# Reshaping a nanobody against a Parcubacteria endonuclease

The target was an endonuclease from the Parcubacteria group, possibly just one domain of it: MDSIYLLISETGDKTYIGFTNDIRERIKKHKDQHVKSTKYFGKFRCFIIENIDNIREARIREKYWKSCVGRKKLKYLFNHGPIV

The starting nanobody, numbered sequentially along its chain, was: EVQLVESGGGLVQPGGSLRLSCAASGFTLDYYALAWFRQAPGKEREGVSGINTLLGDTYYADSVKGRFTISSDNAKNTVYLQMNSLRPEDTAVYYCARGWLTVNGPPLESDLNYWGKGTLVTVSS

Predicted structure:
């Protein structure tokens, strides 16, 4: 199972979209400051956007969420809070 | 539908112990922050403890450190608050709440968007 996730800094000014097959280990790397893009986020929220069982579908969804259209949908989701 | 149901409150003597439970339904614990808050009569609601259910990190208010322990049983979809060495000032309604998974700190109260109805804890001789 692959996960597409979003990290948001406490102030909301920094965001990161990630993709992983092991969300627990990946979020621990972010916590330990082992991911360059998020090293200085400090306290942050984590939101699981999707969980996908098929690797081909997961890669398509990753490209979608990282696109301009996907980021616009993420902004909509923020205005209405987490879906779940 | 997301629901949080607290139980385990009651009357206890100072120095006693209670274990609160927060049974969750409508979601799995793994991807959320869970927290206990309490409100004594005439006082503002205050944070007691929080847990990051993905990594297992825990947070405590200074007033309860060393006496209270938060834990989760993800198989039972339940969060617990073990309260030891209870004092009269611990008397309050205790609430379980859920919000965004938070890393490197406790969850913000404003990010806790689902709340239980609470369970009353009274500490009195």
């Amino acid at each position: 199972m692959d996960s597409i996730y979003l990290l948001i800094s406490e102030t909301g000014d920094k965001t990161y979209i990630g993709f992983t097959n092991d969300i627990r280990e990946r979020i621990k790397k972010h916590k330990d400051q082992h991911v360059k893009s998020t090293k200085y986020f400090g306290k942050f929220r984590c939101f699981i956007i999707e969980n996908i069982d098929n690797i081909r579908e997961a890669r398509i969804r990753e490209k979608y969420w990282k696109s301009c259209v996907g980021r616009k949908k993420l902004k909509y989701l923020f205005n209405h809070g987490p879906i779940v | 539908e997301v629901q949080l149901v607290e139980s385990g409150g009651g009357l206890v003597q100072p120095g006693g112990s209670l274990r609160l439970s927060c049974a969750a339904s409508g979601f799995t614990l793994d991807y959320y922050a869970l927290a206990w808050f309490r409100q004594a009569p005439g006082k503002e609601r205050e944070g007691v403890s929080g847990i990051n259910t993905l990594l297992g990190d825990t947070y405590y208010a200074d007033s309860v450190k060393g006496r209270f322990t938060i834990s989760s049983d993800n198989a039972k979809n339940t969060v617990y608050l073990q309260m030891n060495s209870l004092r009269p000032e611990d008397t309050a309604v205790y609430y379980c709440a859920r919000g965004w998974l938070t890393v490197n700190g406790p969850p913000l109260e404003s990010d806790l968007n689902y709340w239980g109805k609470g369970t009353l804890v009274t500490v009195s001789s």

Every structure and outcome here was a computed prediction, with no binding experiment behind it.

## The loops around target K31 and R45

Round 1 tried D57->T + N104->L in the nanobody, and the pair scored far below the starting design, our first incumbent. In CDR2, D57 had formed a salt bridge with target K31, while N104 in CDR3 had hydrogen-bonded to the backbone of target G42. Threonine has no charge and leucine has no polar side chain, which may be why the variant could not be placed reliably on the target.

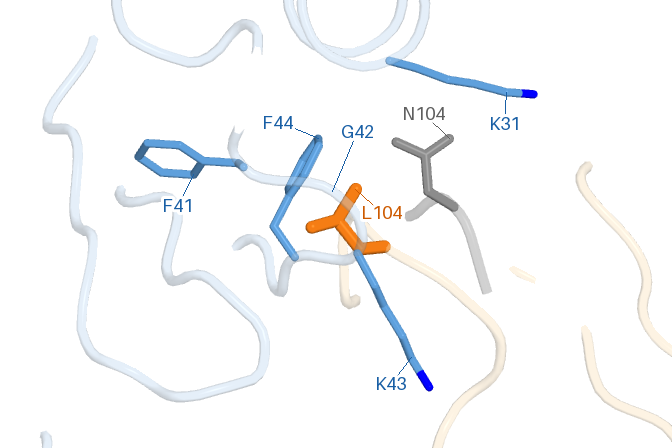
Binder N104->L is overlaid on the earlier pose near target K31, G42 and F44, with the old side chain gray, the new one orange and target residues blue. Only one of the repeated predictions is pictured each time, with dashes for its possible hydrogen bonds; the discussion ignores those that don't recur across predictions.

Round 2, Y32->L + G105->D, was predicted to be severely damaging. Binder Y32 had made no lasting contact, and G105 had only grazed target K43, yet the variant found no convincing binding position. The contacts did not explain a loss that large.

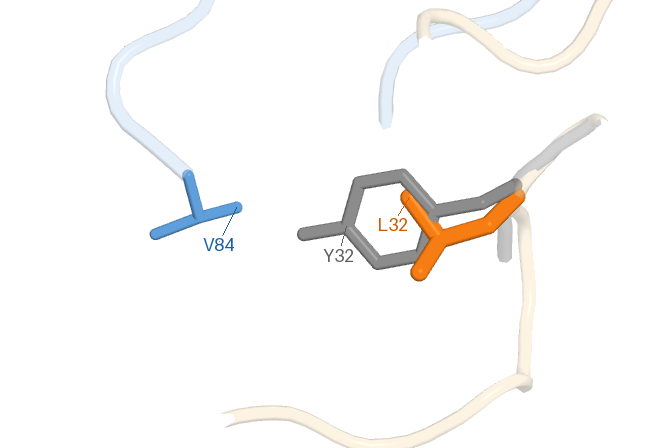
Binder Y32->L is laid onto the earlier pose, with target V84 drawn.

In round 3, L55->D + R98->Y scored far below the incumbent. Binder L55 had rested against target R24, K28 and K31, whereas R98 had no regular partner on the target. You might expect aspartate to suit such positive neighbours, but arginine and lysine also have long hydrocarbon stems, which leucine can cover. Losing that cover may have helped unsettle the complex, although R98->Y could have disturbed the nanobody itself.

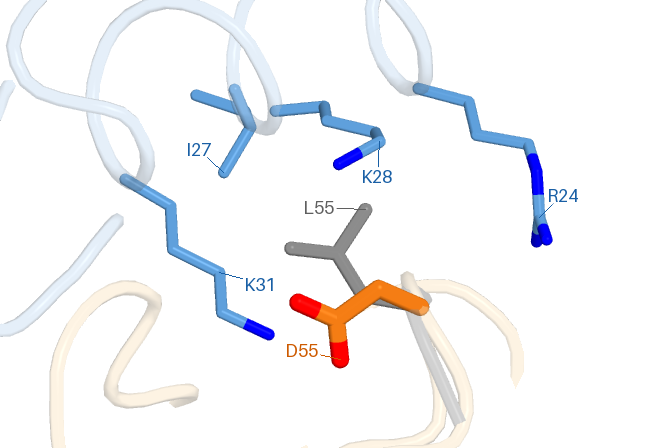
Binder L55->D is superimposed on the earlier pose beside target R24, I27, K28 and K31.

Round 4 brought R98->G + D111->G, and the predicted damage was large. Binder D111 had lain against target R45 and formed a salt bridge with it, which glycine cannot do. Two new glycines may also have loosened CDR3, and no dependable complex emerged.

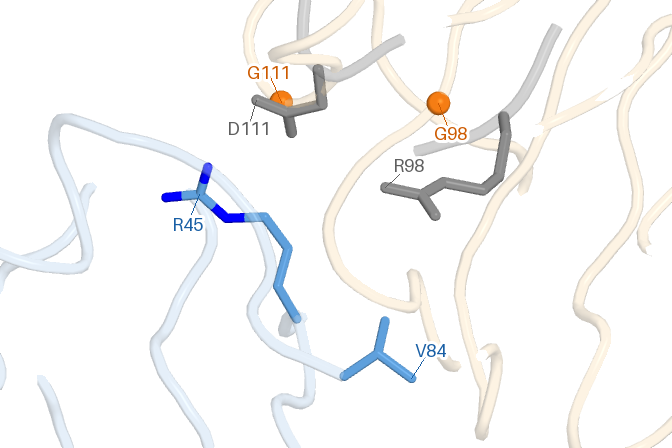
Binder D111->G + R98->G is shown with target R45 and V84.

With L101->M + L108->K, round 5 scored below the incumbent. Like the leucine before it, binder M101 touched target C46 and shared a backbone hydrogen bond with it, and it now reached target I27 too. Binder L108 had only skimmed target E10, K43 and R45, while K108 made a salt bridge with E10. Meanwhile, binder T102 lost its contact with target K43, so the new interactions may have come at the expense of the loop's fit.

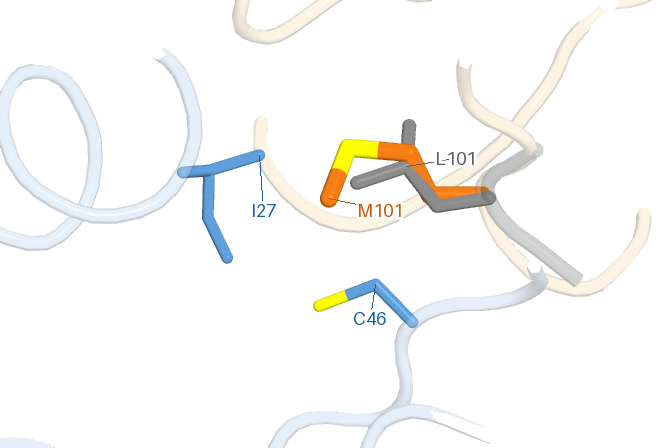
Binder L101->M appears beside target I27 and C46.

Round 6, L55->Q + D111->K, was predicted to be highly damaging. Glutamine put a polar group where binder L55 had leaned on target R24, K28 and K31. Lysine reversed the charge that had paired with target R45, plausibly turning attraction into repulsion. The variant's placement was too uncertain to read new contacts from.

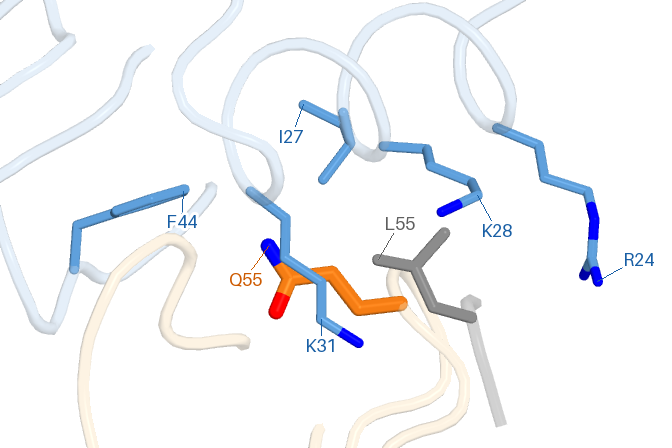
Binder L55->Q is overlaid on the earlier pose among target R24, I27, K28, K31 and F44.

## The target helix around I23 and the strand around C46

Round 7 combined L54->Q + L55->M and scored far below the incumbent. Binder L54 had nestled against target I23, R24 and I27, with a backbone hydrogen bond to R24, and L55 had continued along the same helix. No clear binding arrangement survived. Glutamine was probably a poor match for the isoleucines, though its effect could not be separated from the methionine's.

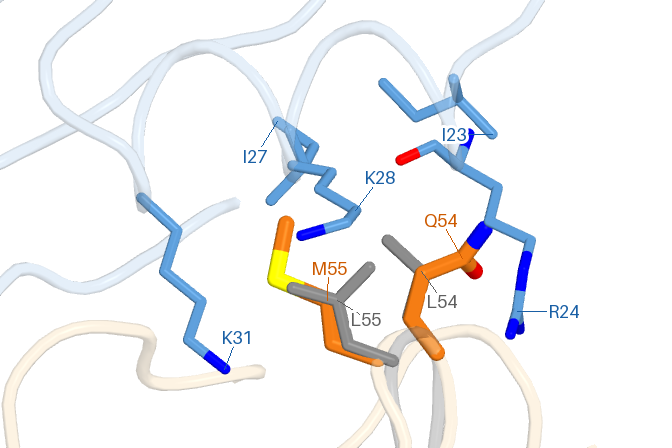
Binder L54->Q + L55->M is laid onto the earlier pose along target I23, R24, I27, K28 and K31.

For Y31->W + D57->Y in round 8, the prediction was heavy damage. Binder Y31, in CDR1, had sat against target I23 and I48, where tryptophan may have been too bulky. Tyrosine at binder position 57 removed the charge facing target K31. Either could have accounted for the poorly defined complex.

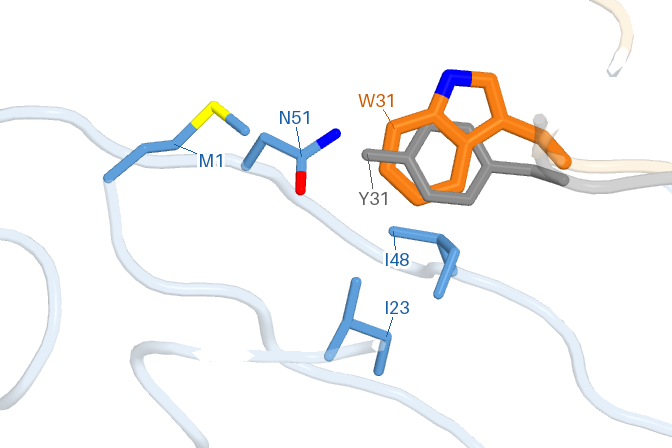
Binder Y31->W is superimposed on the earlier pose near target M1, I23, I48 and N51.

Round 9, D57->L + L101->Y, landed far below the incumbent. The acid that had paired with target K31 was gone, and a large ring replaced the leucine beside target C46. Tyrosine can make the same backbone hydrogen bond, but only if its side chain fits, and without a trustworthy complex that remained unknown.

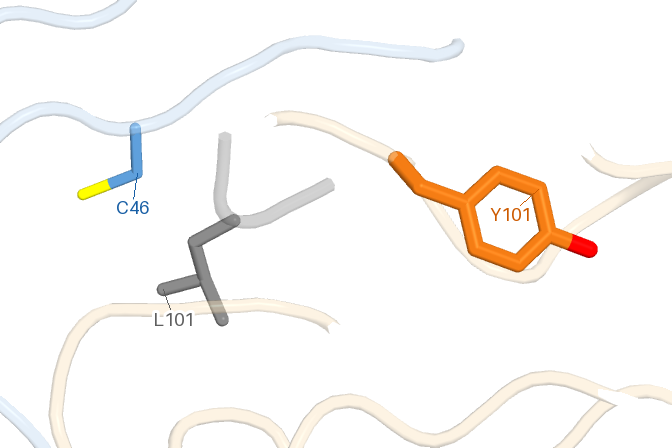
Binder L101->Y is overlaid on the earlier pose next to target C46.

In round 10, Y31->P + L54->Y was predicted to be strongly damaging. Both original residues had touched target I23, with Y31 also reaching target I48 and L54 target R24 and I27. Proline may have distorted CDR1, and tyrosine may have crowded the helix. The variant had no settled position on the target.

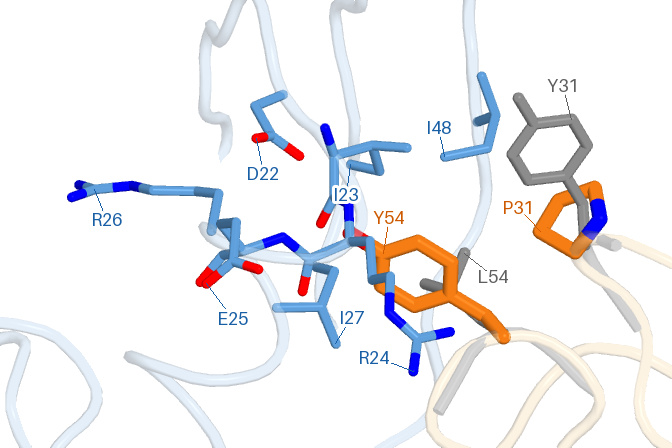
Binder Y31->P + L54->Y is laid onto the earlier pose around target I23, R24, I27 and I48.

The replacements of round 11, D57->S + V103->F, scored far below the incumbent. Binder V103 had tucked against target K31 and F44 while pairing its backbone with that of F44. Phenylalanine may have pushed those backbones apart, and serine could not supply the salt bridge to target K31. The resulting complex was too doubtful to check this.

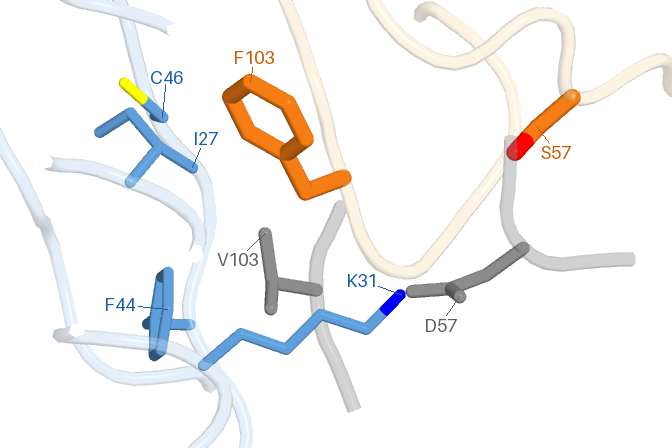
Binder D57->S + V103->F is shown with target I27, K31, F44 and C46.

## CDR3 and its neighbours around target K43

Round 12 tried L34->M + G105->D, which was predicted to be damaging. Binder position 34 had no steady target contact before or after. Where glycine had only brushed target K43, D105 formed salt bridges with target K43 and R45, but it also came close to the negative target E10. Binder T102 lost its packing against K43, and P106 its backbone hydrogen bond to that lysine. Repulsion and these losses may have outweighed the new bridges.

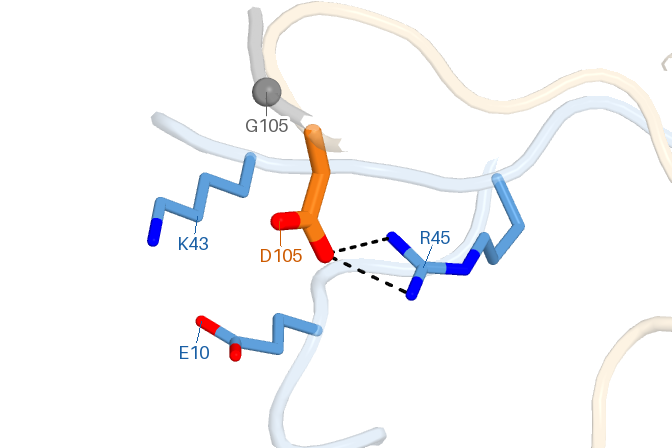
Binder G105->D appears among target E10, K43 and R45.

Round 13, V103->M + P106->W, scored far below the incumbent. Binder V103 had fitted against target K31 and F44, and the backbone of P106 had bonded to target K43. Both replacements added bulk, and one removed proline's rigidity, so a change in loop shape might explain why no reliable complex formed.

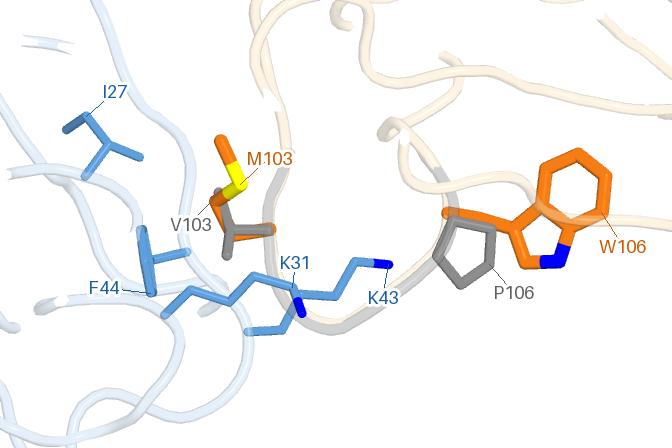
Binder V103->M + P106->W is shown beside target I27, K31, K43 and F44.

Next came N104->H + G105->F, in round 14, and the predicted damage was severe. Binder N104 had bonded to the backbone of target G42, with G105 just within reach of target K43. Glycine permits turns that phenylalanine resists, so the loop may have been strained, but the variant's position was too uncertain to tell.

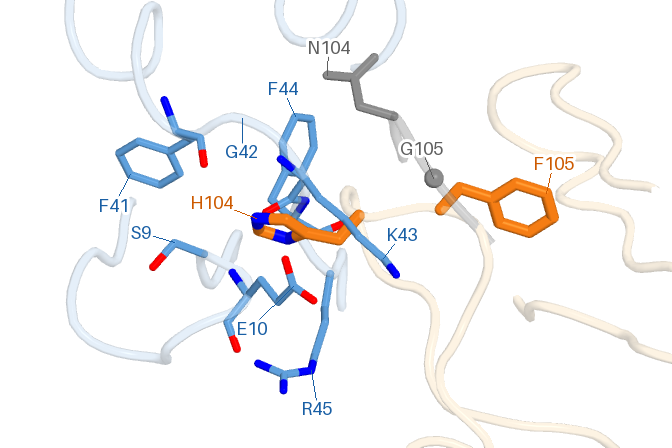
Binder N104->H + G105->F is overlaid on the earlier pose near target E10, G42, K43, F44 and R45.

In round 15, L54->E + T102->L fell far below the incumbent. Glutamate brought a charge to the spot where leucine had covered target I23 and I27, and nearby target R24 apparently offered too little compensation. Leucine also enlarged binder T102, which had rested on target K43. No credible binding position remained.

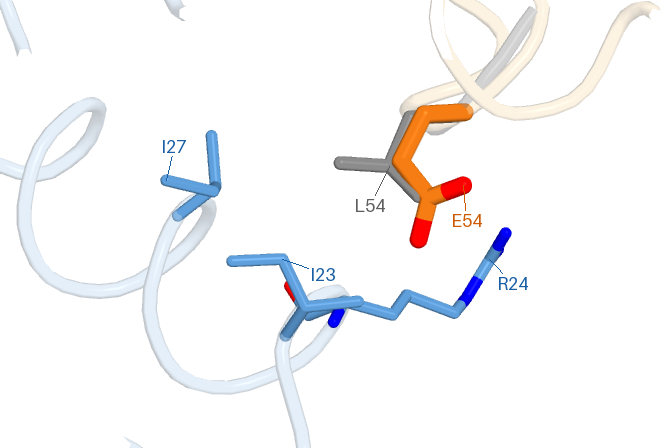
Binder L54->E is superimposed on the earlier pose by target I23, R24 and I27.

## Along the target strand and the adjoining loops

Round 16 made Y32->H + W100->M, and it scored above the incumbent. Binder position 32 still made no persistent contact. In CDR3, W100 had lain against target I8, R45, G81 and P82, whereas M100 lay along target R45, C46 and F47 and reached I83. A flexible hydrophobic chain may have followed the strand better than a rigid ring, although an indirect contribution from H32 could not be excluded. Both replacements were carried forward in the new incumbent.

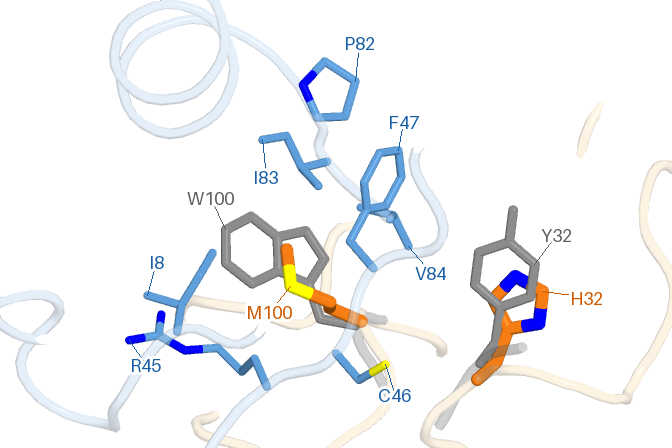
Binder Y32->H + W100->M is shown with target I8, R45, C46, F47, P82, I83 and V84.

Round 17 added N104->R + L108->S and was predicted to be advantageous. Binder N104 had hydrogen-bonded to the backbone of target G42. R104 kept that link, extended it to the backbones of target H30, K31 and T38, and pressed against K31, G42 and F44. Arginine's reach and hydrogen-bond donors suit the exposed carbonyls at the end of a helix. Binder S108 only grazed target K43, much as leucine had grazed E10 and K43. The contacts thus pointed toward arginine, but neither replacement was tried alone, and both joined the incumbent.

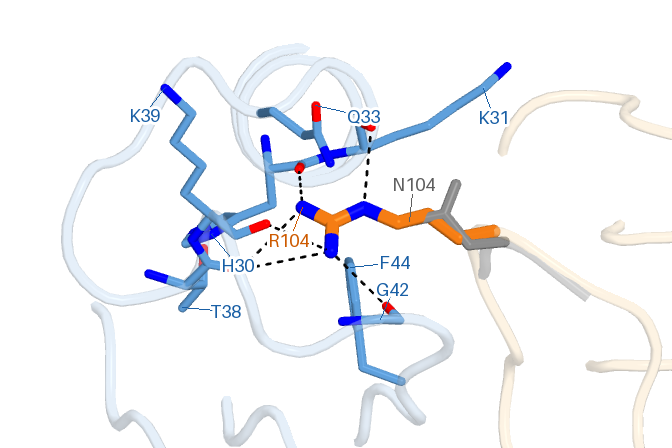
Binder N104->R appears among target H30, K31, T38, G42 and F44.

Against that incumbent, L54->S + L101->Q in round 18 was predicted to be very damaging. The binder's L54 had covered target R24 and I27, and its L101 had sat against target C46. Making both polar probably weakened hydrophobic packing on helix and strand together, and the variant could not be positioned with confidence.

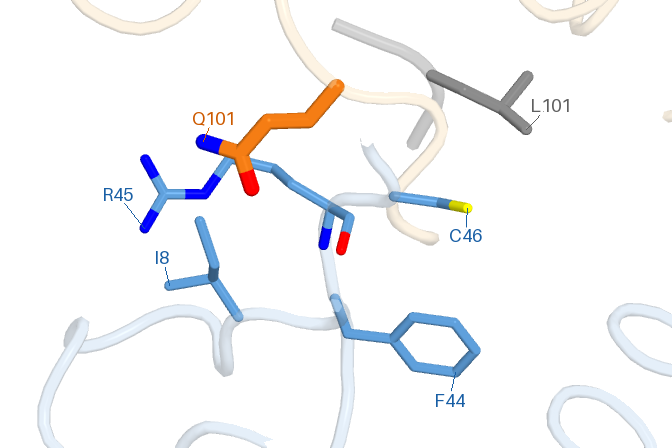
Binder L101->Q is laid onto the earlier pose near target I8, F44, R45 and C46.

Round 19, Y31->M + D111->A, scored far below the incumbent. Binder M31 touched target I23 and I48 just as tyrosine had. A111 lay against target R45 but could not form the salt bridge, and binder R104 lost its hydrogen bond to the backbone of target T38. The missing charge pair was a plausible cause, though methionine may also have filled the tyrosine's place less well.

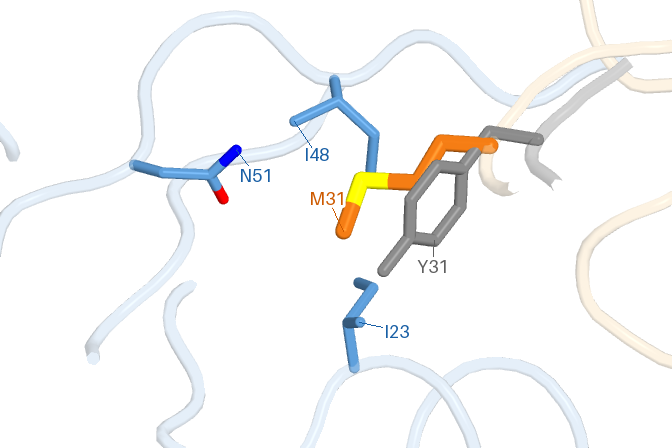
Binder Y31->M is shown beside target I23, I48 and N51.

## The interface as a whole

The best design came from round 17 and carried Y32->H + W100->M + N104->R + L108->S. It scored far above the start, with moderate confidence in its predicted interface.

Its sequence was: EVQLVESGGGLVQPGGSLRLSCAASGFTLDYHALAWFRQAPGKEREGVSGINTLLGDTYYADSVKGRFTISSDNAKNTVYLQMNSLRPEDTAVYYCARGMLTVRGPPSESDLNYWGKGTLVTVSS

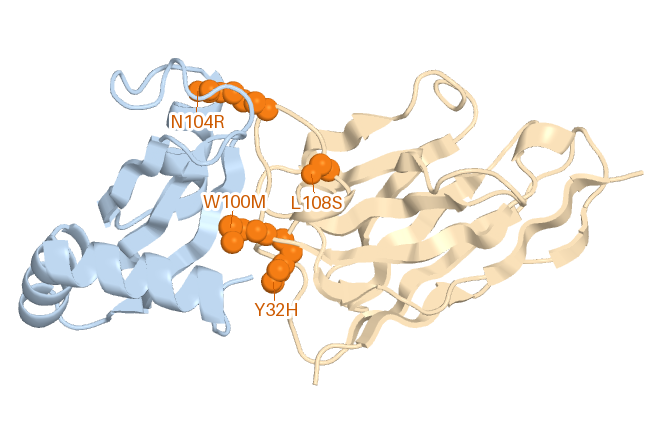
The whole final complex has the target in pale blue, the binder in pale orange and the side chains that differ from the start as orange spheres.

So what did this target want? The predictions favored a CDR3 running along the target strand, with the backbones of binder L101 and V103 bonded to target C46 and F44. They favored a flexible hydrophobic residue at binder position 100, where methionine finally lay against target R45, C46, F47, F78 and V84, and a long hydrogen-bond donor, arginine, at 104. Binder T102 and P106 held target K43, while N113 and Y114 met target V84.

On the target helix, the favored designs kept leucines at binder positions 54 and 55, with binder Y31 spanning target I23 and I48. They also kept acids at binder positions 57 and 111, opposite target K31 and R45 respectively.

Because replacements always came in pairs, each of these preferences remained an inference. With that caution, the predictions argued against removing those acids, making the contacting leucines polar, or adding bulk at binder positions 101 to 103, 105 and 106. They also disfavored new salt bridges that came with the loss of existing CDR3 contacts to target K43.